# Mutating a nanobody against a DUF7660 family protein

Target, a DUF7660 family protein from Betaproteobacteria: MIATKNKINSRDGLISLLKQMALDLRENPDEWENRNLEDFLEAMASWIEDMDGYYENLGISKEVGLEDFKWRILADVLLAARVYE

Starting binder, a nanobody (VHH): QVQLQESGGGLVQPGGSLRLSCAASGSVRSILFMGWYRQPPGKQREWVATILNGVNILYADSVKGRFAISRDNAKNTVYLQMNDLKPEDTAVYYCNAVSKRWDSWGQGTQVTVSS

Co-folded model of the target and the binder:
């Protein structure tokens, strides 16, 4: 079960979330639909494709603020993670 | 499918507080978003607050700083702590849960802010 005591709107918050997710996968694999890296990446792509529709239907597009998101930085993080030790 | 059960509504004076609860049961693992909406008398339902993916929280401007949404993962329950209540907060409050294939709504709980 993923729990966070910090806001996920900061660098440290995101680092903490990633560590908690890795631990949660190890300790609670049955809670995960996408347990291996390939499935996880495919799910990420699908979510990125669909997410605007969910936000629009919920009426929260402005509050999410996707227009200001720097997609290139996310791509850099993902590519680095492939090789970084 | 999930079933949602709201509770905690009532009559309160301006400036007062209430805490709403929404307990989810059924296929709770598939929930992507949970949140609160409200329908004021004679108006359309409007968004109040949402927890995205169990972690990220968003609020409508009209309630920022006064309302706090939270989740107890062990109980699959979402709360809405409403402080500094105003007459314009009077509405039926609905809990909502969304997954890829469905969305579910509770029956609603009445909140009335009146002297």
């Amino acid at each position: 079960m993923i729990a966070t005591k910090n806001k996920i709107n900061s660098r440290d918050g995101l680092i903490s979330l990633l560590k908690q997710m890795a631990l949660d996968l190890r300790e609670n694999p049955d809670e995960w639909e996408n347990r291996n890296l390939e499935d996880f990446l495919e799910a990420m792509a699908s979510w990125i494709e669909d997410m605007d529709g969910y936000y629009e239907n919920l009426g929260i597009s402005k509050e999410v603020g996707l227009e200001d998101f720097k997609w290139r930085i996310l791509a850099d993080v993902l590519l680095a993670a492939r090789v970084y030790e | 499918q999930v079933q949602l059960q709201e509770s905690g509504g009532g009559l309160v004076q301006p400036g007062g507080s209430l805490r709403l609860s929404c307990a989810a049961s059924g296929s709770v693992r598939s929930i992507l978003f949970m949140g609160w909406y409200r329908q004021p008398p004679g108006k359309q339902r409007e968004w109040v607050a949402t927890i995205l993916n169990g972690v990220n929280i968003l609020y409508a401007d009209s309630v920022k700083g006064r309302f706090a949404i939270s989740r107890d993962n062990a109980k699959n329950t979402v709360y809405l702590q409403m402080n500094d209540l105003k007459p314009e907060d009077t509405a039926v409050y609905y809990c909502n849960a969304v997954s890829k294939r469905w969305d579910s709504w509770g029956q609603g709980t009445q909140v009335t802010v009146s002297s």

The site includes the target's helical residues Asp30, Trp47, Tyr54, Tyr55, Leu58, Ile60, Glu63 and Val64, and loop residues near its N-terminus. Numbering is sequential along each chain, not by an antibody scheme.

None of these binders has been made or tested; all structures and binding effects are predictions. Each candidate is compared with the reference, the best design so far.

## 1. L58D

Problem: The binder's Leu58 (CDR2) rests against target Ile60, Glu63 and Val64. If it carried L58D, would predicted binding get stronger?

Solution: No, it would weaken, so leucine stays. Aspartate trades those contacts for a salt bridge to target Lys7, probably poor compensation for lost hydrophobic packing.

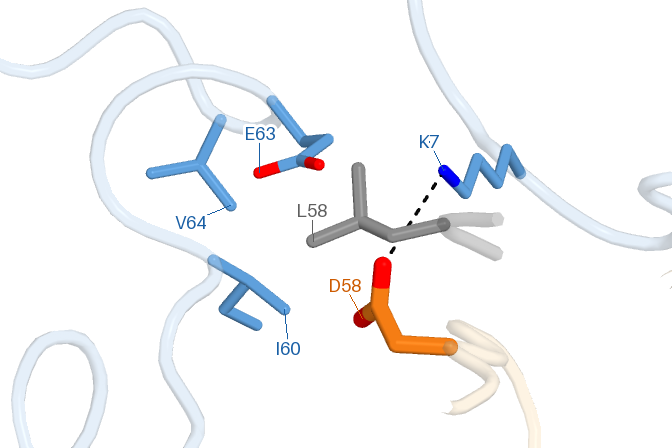
L58D near target Lys7, Ile60, Glu63 and Val64, with the old side chain gray, the new one orange and target residues blue. Only one of the repeated predictions is pictured each time, with dashes for its possible hydrogen bonds; only those that persist from model to model count as bonds in the text.

## 2. R29A

Problem: The binder's Arg29 (CDR1) hydrogen-bonds to the target's Asp30 backbone and forms a salt bridge with its Glu31. Suppose R29A were present. Would the modelled binder be poorer?

Solution: No, about as good, and the reference stands. Alanine makes no lasting contact, suggesting those polar links add little.

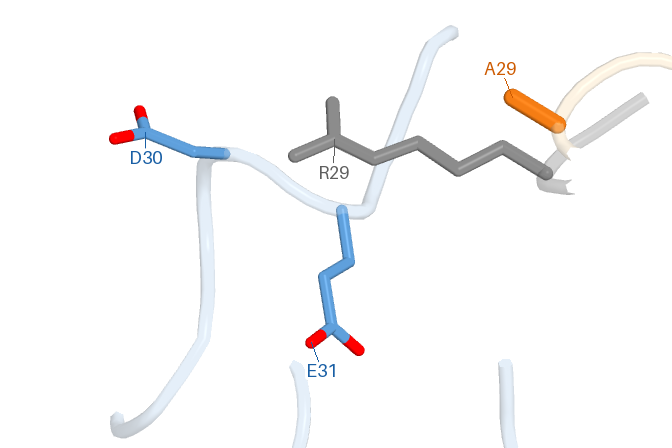
R29A beside target Asp30 and Glu31.

## 3. R29K

Problem: Binder Arg29 again starts with its links to target Asp30 and Glu31. True or false: R29K would cost some predicted binding.

Solution: False; binding is retained, and the reference is unchanged. Lysine keeps the backbone hydrogen bond but not the salt bridge, which again looks dispensable.

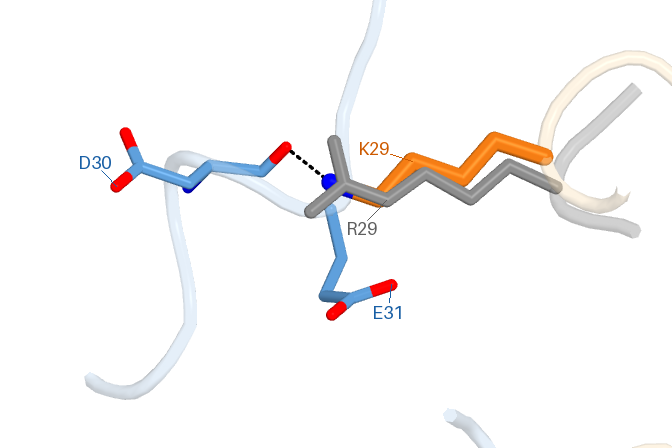
R29K beside target Asp30 and Glu31.

## 4. F33L

Problem: The binder's Phe33 (CDR1) nestles among target Trp47, Tyr54, Tyr55 and Leu58. Does F33L weaken the modelled interaction?

Solution: Yes, so phenylalanine stays. Leucine reaches only target Leu58, the pose shifts, and binder Arg29 settles against target Glu31. The smaller side chain probably underfills this aromatic pocket.

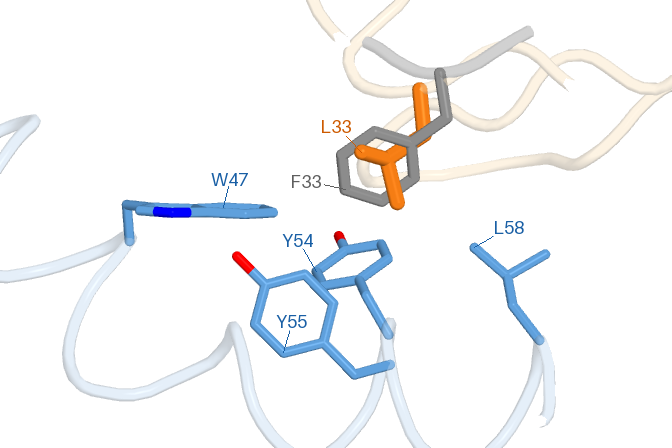
F33L among target Trp47, Tyr54, Tyr55 and Leu58.

## 5. L32F

Problem: The binder's Leu32 (CDR1) lies against target Tyr54. Can you tell whether L32F improves predicted affinity?

Solution: Yes, affinity improves, and this candidate becomes the reference. Phenylalanine spans target Trp47 and Tyr54, while binder Val98 gains contact with target Leu58. A broad ring likely covers this aromatic surface better.

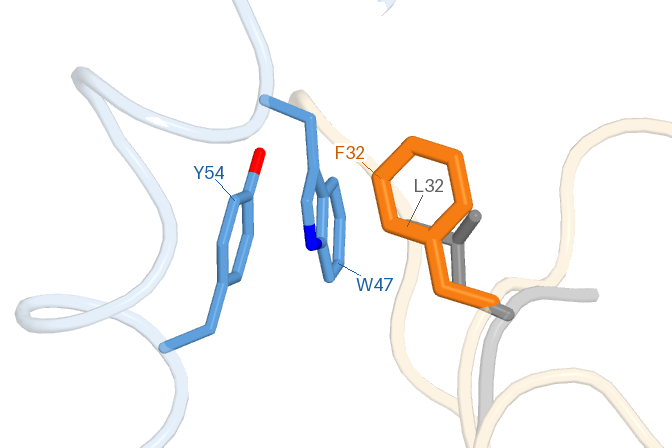
L32F beside target Trp47 and Tyr54.

## 6. R29S

Problem: In the reference, binder Arg29 hydrogen-bonds to the target's Asp30 backbone. With R29S, would computed binding get stronger?

Solution: No, it would stay about the same, and arginine remains. Serine has no stable contact, further evidence that this position contributes little.

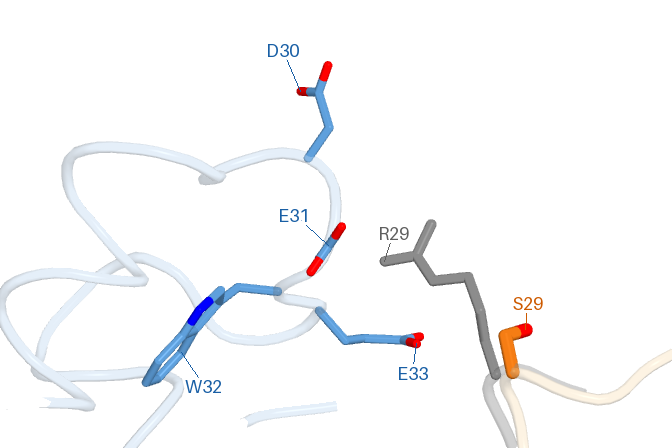
R29S near target Asp30, Glu31, Trp32 and Glu33.

## 7. S99A

Problem: The binder's Ser99 (CDR3) only grazes target Tyr54. Suppose it had S99A. Would it be a poorer binder in the model?

Solution: No, about as good as before; the reference stands. Alanine grazes the same residue, so the hydroxyl seems unimportant.

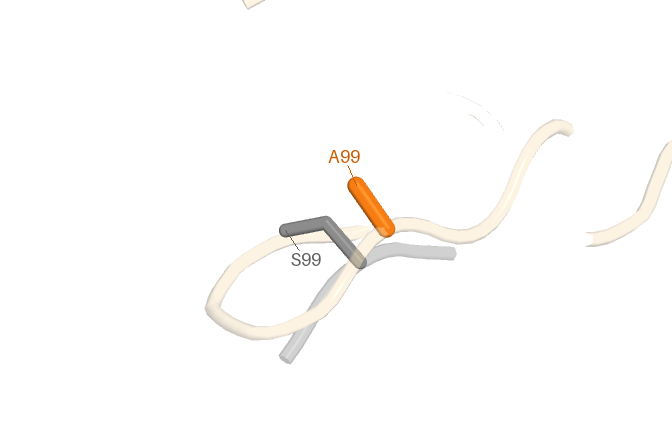
S99A, with no target residue near enough to draw.

## 8. F33W

Problem: Binder Phe33 sits among target Trp47, Tyr54, Tyr55 and Leu58. True or false: F33W would cost some predicted binding.

Solution: True, binding is lost, and the mutation is dropped. Tryptophan touches the same residues, so the contacts offer no explanation. Its larger ring may fit awkwardly.

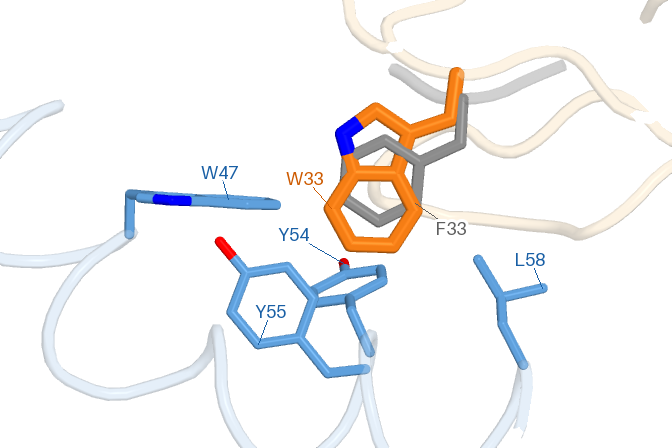
F33W among target Trp47, Tyr54, Tyr55 and Leu58.

## 9. V55T

Problem: The binder's Val55 (CDR2) leans on target Ile8. Does V55T weaken the computed interaction?

Solution: Yes, it does, so valine stays. Threonine contacts target Thr4 instead. Although similar in shape, it replaces a methyl with a hydroxyl, probably a worse partner for isoleucine.

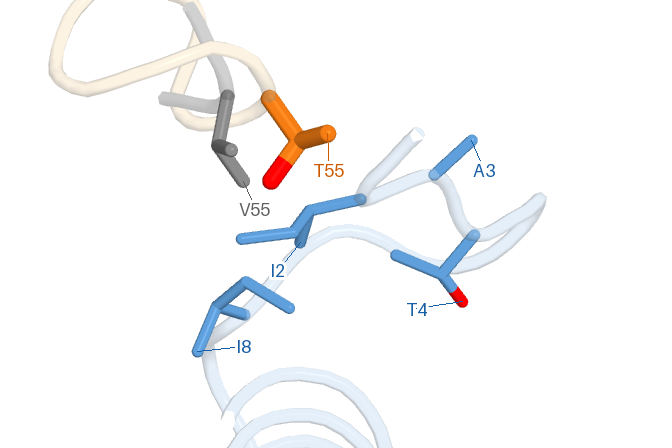
V55T near target Ile2, Ala3, Thr4 and Ile8.

## 10. N53G

Problem: The binder's Asn53 (CDR2) just brushes target Trp47. Does N53G improve predicted affinity?

Solution: No, affinity drops, and the reference stands. Glycine makes no persistent contact, and binder Val98 loses touch with target Leu58. Removing the side chain may expose the target's tryptophan or loosen the loop.

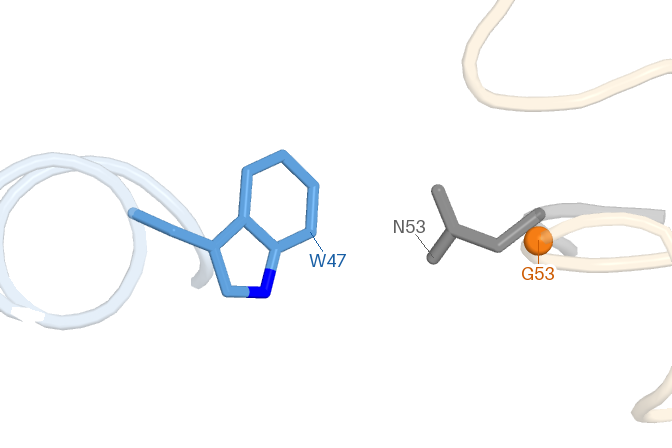
N53G beside target Trp47.

## 11. N53F

Problem: Binder Asn53 again starts at the fringe of target Trp47. If the binder carried N53F, would modelled binding get stronger?

Solution: Yes, it would, and N53F joins L32F in the reference. Phenylalanine presses against that tryptophan, and binder Val55 gains target Ile2. The ring plausibly covers surface that asparagine and glycine leave open.

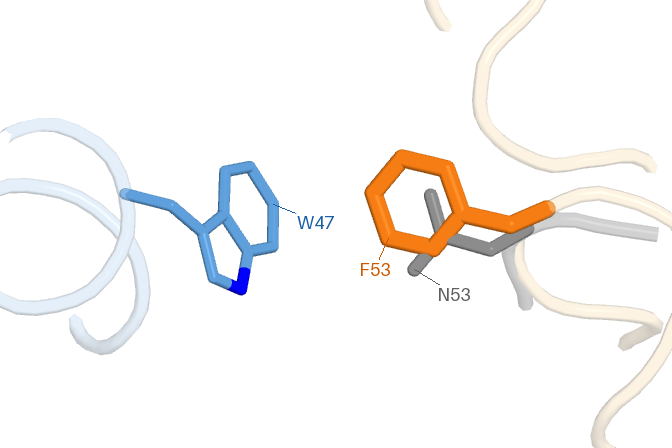
N53F beside target Trp47.

## 12. L52A

Problem: The binder's Leu52 (CDR2) lightly touches target Ile60. Suppose L52A were present. Would the predicted binder be poorer?

Solution: No, a better one, so the reference gains L52A. Alanine has no sustained target contact, and binder Lys100 loses a backbone hydrogen bond to target Tyr54. These changes do not explain the gain; perhaps less bulk lets the loop settle.

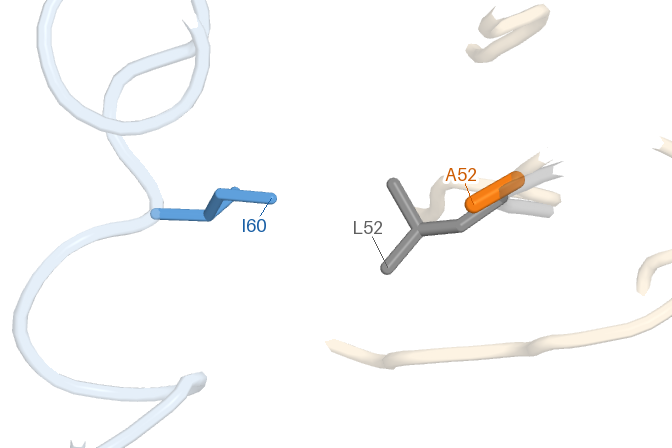
L52A near target Ile60.

## 13. F33W

Problem: With L32F, N53F and L52A in place, binder Phe33 still meets target Trp47, Tyr54, Tyr55 and Leu58. True or false: F33W would now cost predicted binding.

Solution: True, and the loss is large; phenylalanine stays. Tryptophan keeps the same partners, but binder Val98 loses target Tyr54. With leucine also faring worse, the pocket appears sized for phenylalanine.

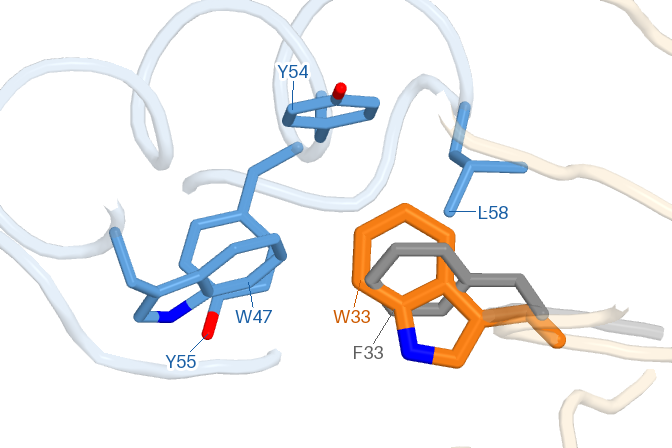
F33W in the updated reference, among target Trp47, Tyr54, Tyr55 and Leu58.

## 14. F32Y

Problem: Binder Phe32 lies across target Trp47 and Tyr54. Does F32Y weaken the modelled interaction?

Solution: No, it is essentially unaffected, and the reference keeps phenylalanine. Tyrosine retains only the contact with target Tyr54. An aromatic ring may therefore matter more here than reaching the tryptophan.

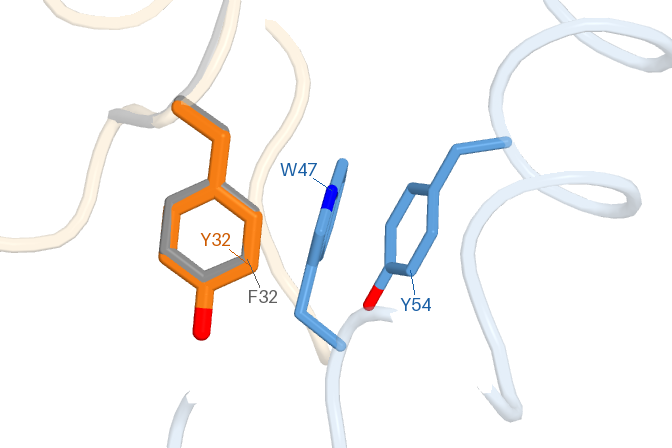
F32Y beside target Trp47 and Tyr54.

## 15. V55R

Problem: Binder Val55 now touches target Ile2 and Ile8. Can you say whether V55R improves computed affinity?

Solution: No, affinity drops, so valine stays. Arginine reaches target Leu17 and hydrogen-bonds to target Gln20, while binder Arg29 regains its salt bridge and packing with target Glu31. As with threonine, losing hydrophobic contact with the target's N-terminal loop is the likely cost.

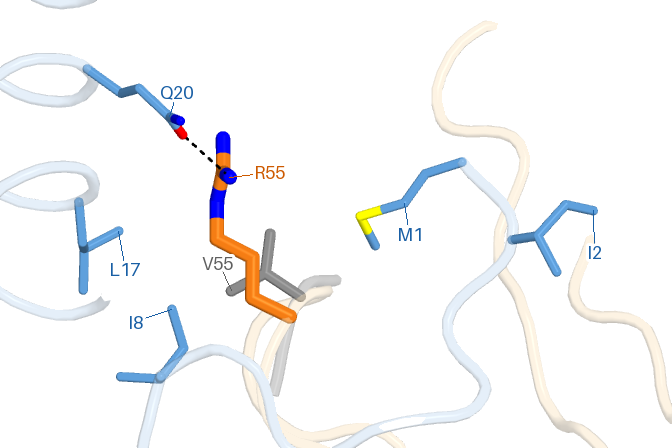
V55R near target Met1, Ile2, Ile8, Leu17 and Gln20.

## 16. N96R

Problem: The binder's Asn96 (CDR3) skims target Leu58. With N96R, would predicted binding get stronger?

Solution: No, it would stay about the same, and the reference stands. Arginine hydrogen-bonds to the backbone and side chain of target Asn57, which binder Asp103 also engages. These bonds may merely replace bonds to water.

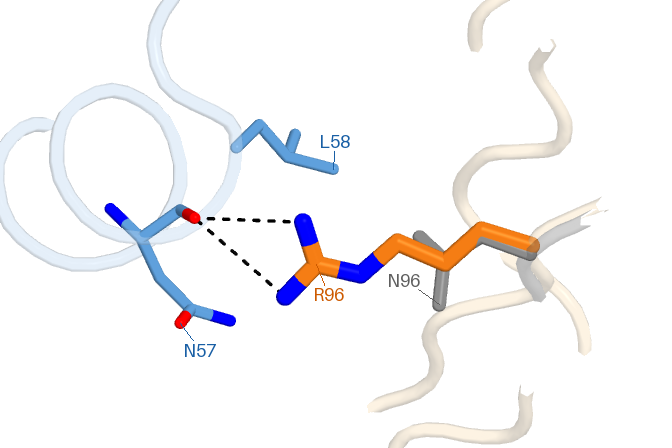
N96R beside target Asn57 and Leu58.

## The final design

The best design is candidate 12, carrying L32F, L52A and N53F. It is predicted to bind far better than the starting nanobody, with a confidently modelled interface.

Final sequence: QVQLQESGGGLVQPGGSLRLSCAASGSVRSIFFMGWYRQPPGKQREWVATIAFGVNILYADSVKGRFAISRDNAKNTVYLQMNDLKPEDTAVYYCNAVSKRWDSWGQGTQVTVSS

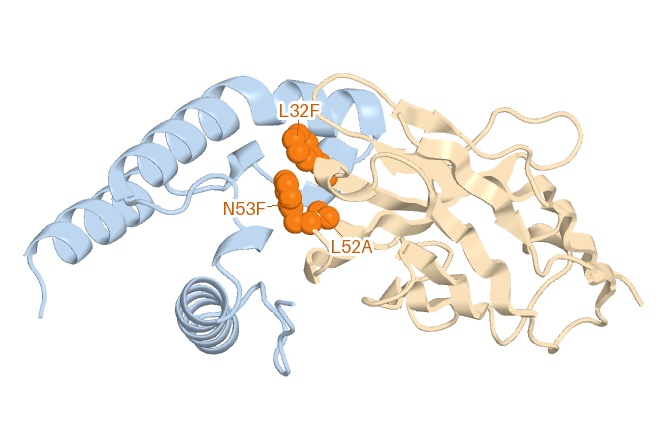
The final complex, with the target pale blue, the binder pale orange and the mutated side chains as orange spheres.

## What this target wants

The predictions favor aromatic coverage of the target's Trp47 and Tyr54 region: phenylalanine at binder positions 33 and 53, and phenylalanine or tyrosine at 32. They also favor hydrophobic residues nearby, with binder Val55 against target Ile2 and Ile8, binder Leu58 against target Glu63 and Val64, and a small alanine at binder position 52.

Other binder contacts are modelled but were never varied. Val98 meets target Tyr54 and Leu58, framework Trp47 meets target Ile60 and Glu63, and Tyr37 hydrogen-bonds to the target's Leu58 backbone. Binder Asn56 and Asn73 touch target Ile8 and Met1, respectively.

Binder positions 29, 96 and 99 tolerate the mutations tried, with no predicted gain. The predictions argue against leucine or tryptophan at 33, glycine at 53, and polar or charged replacements at 55 and 58, even when these bring a new hydrogen bond or salt bridge.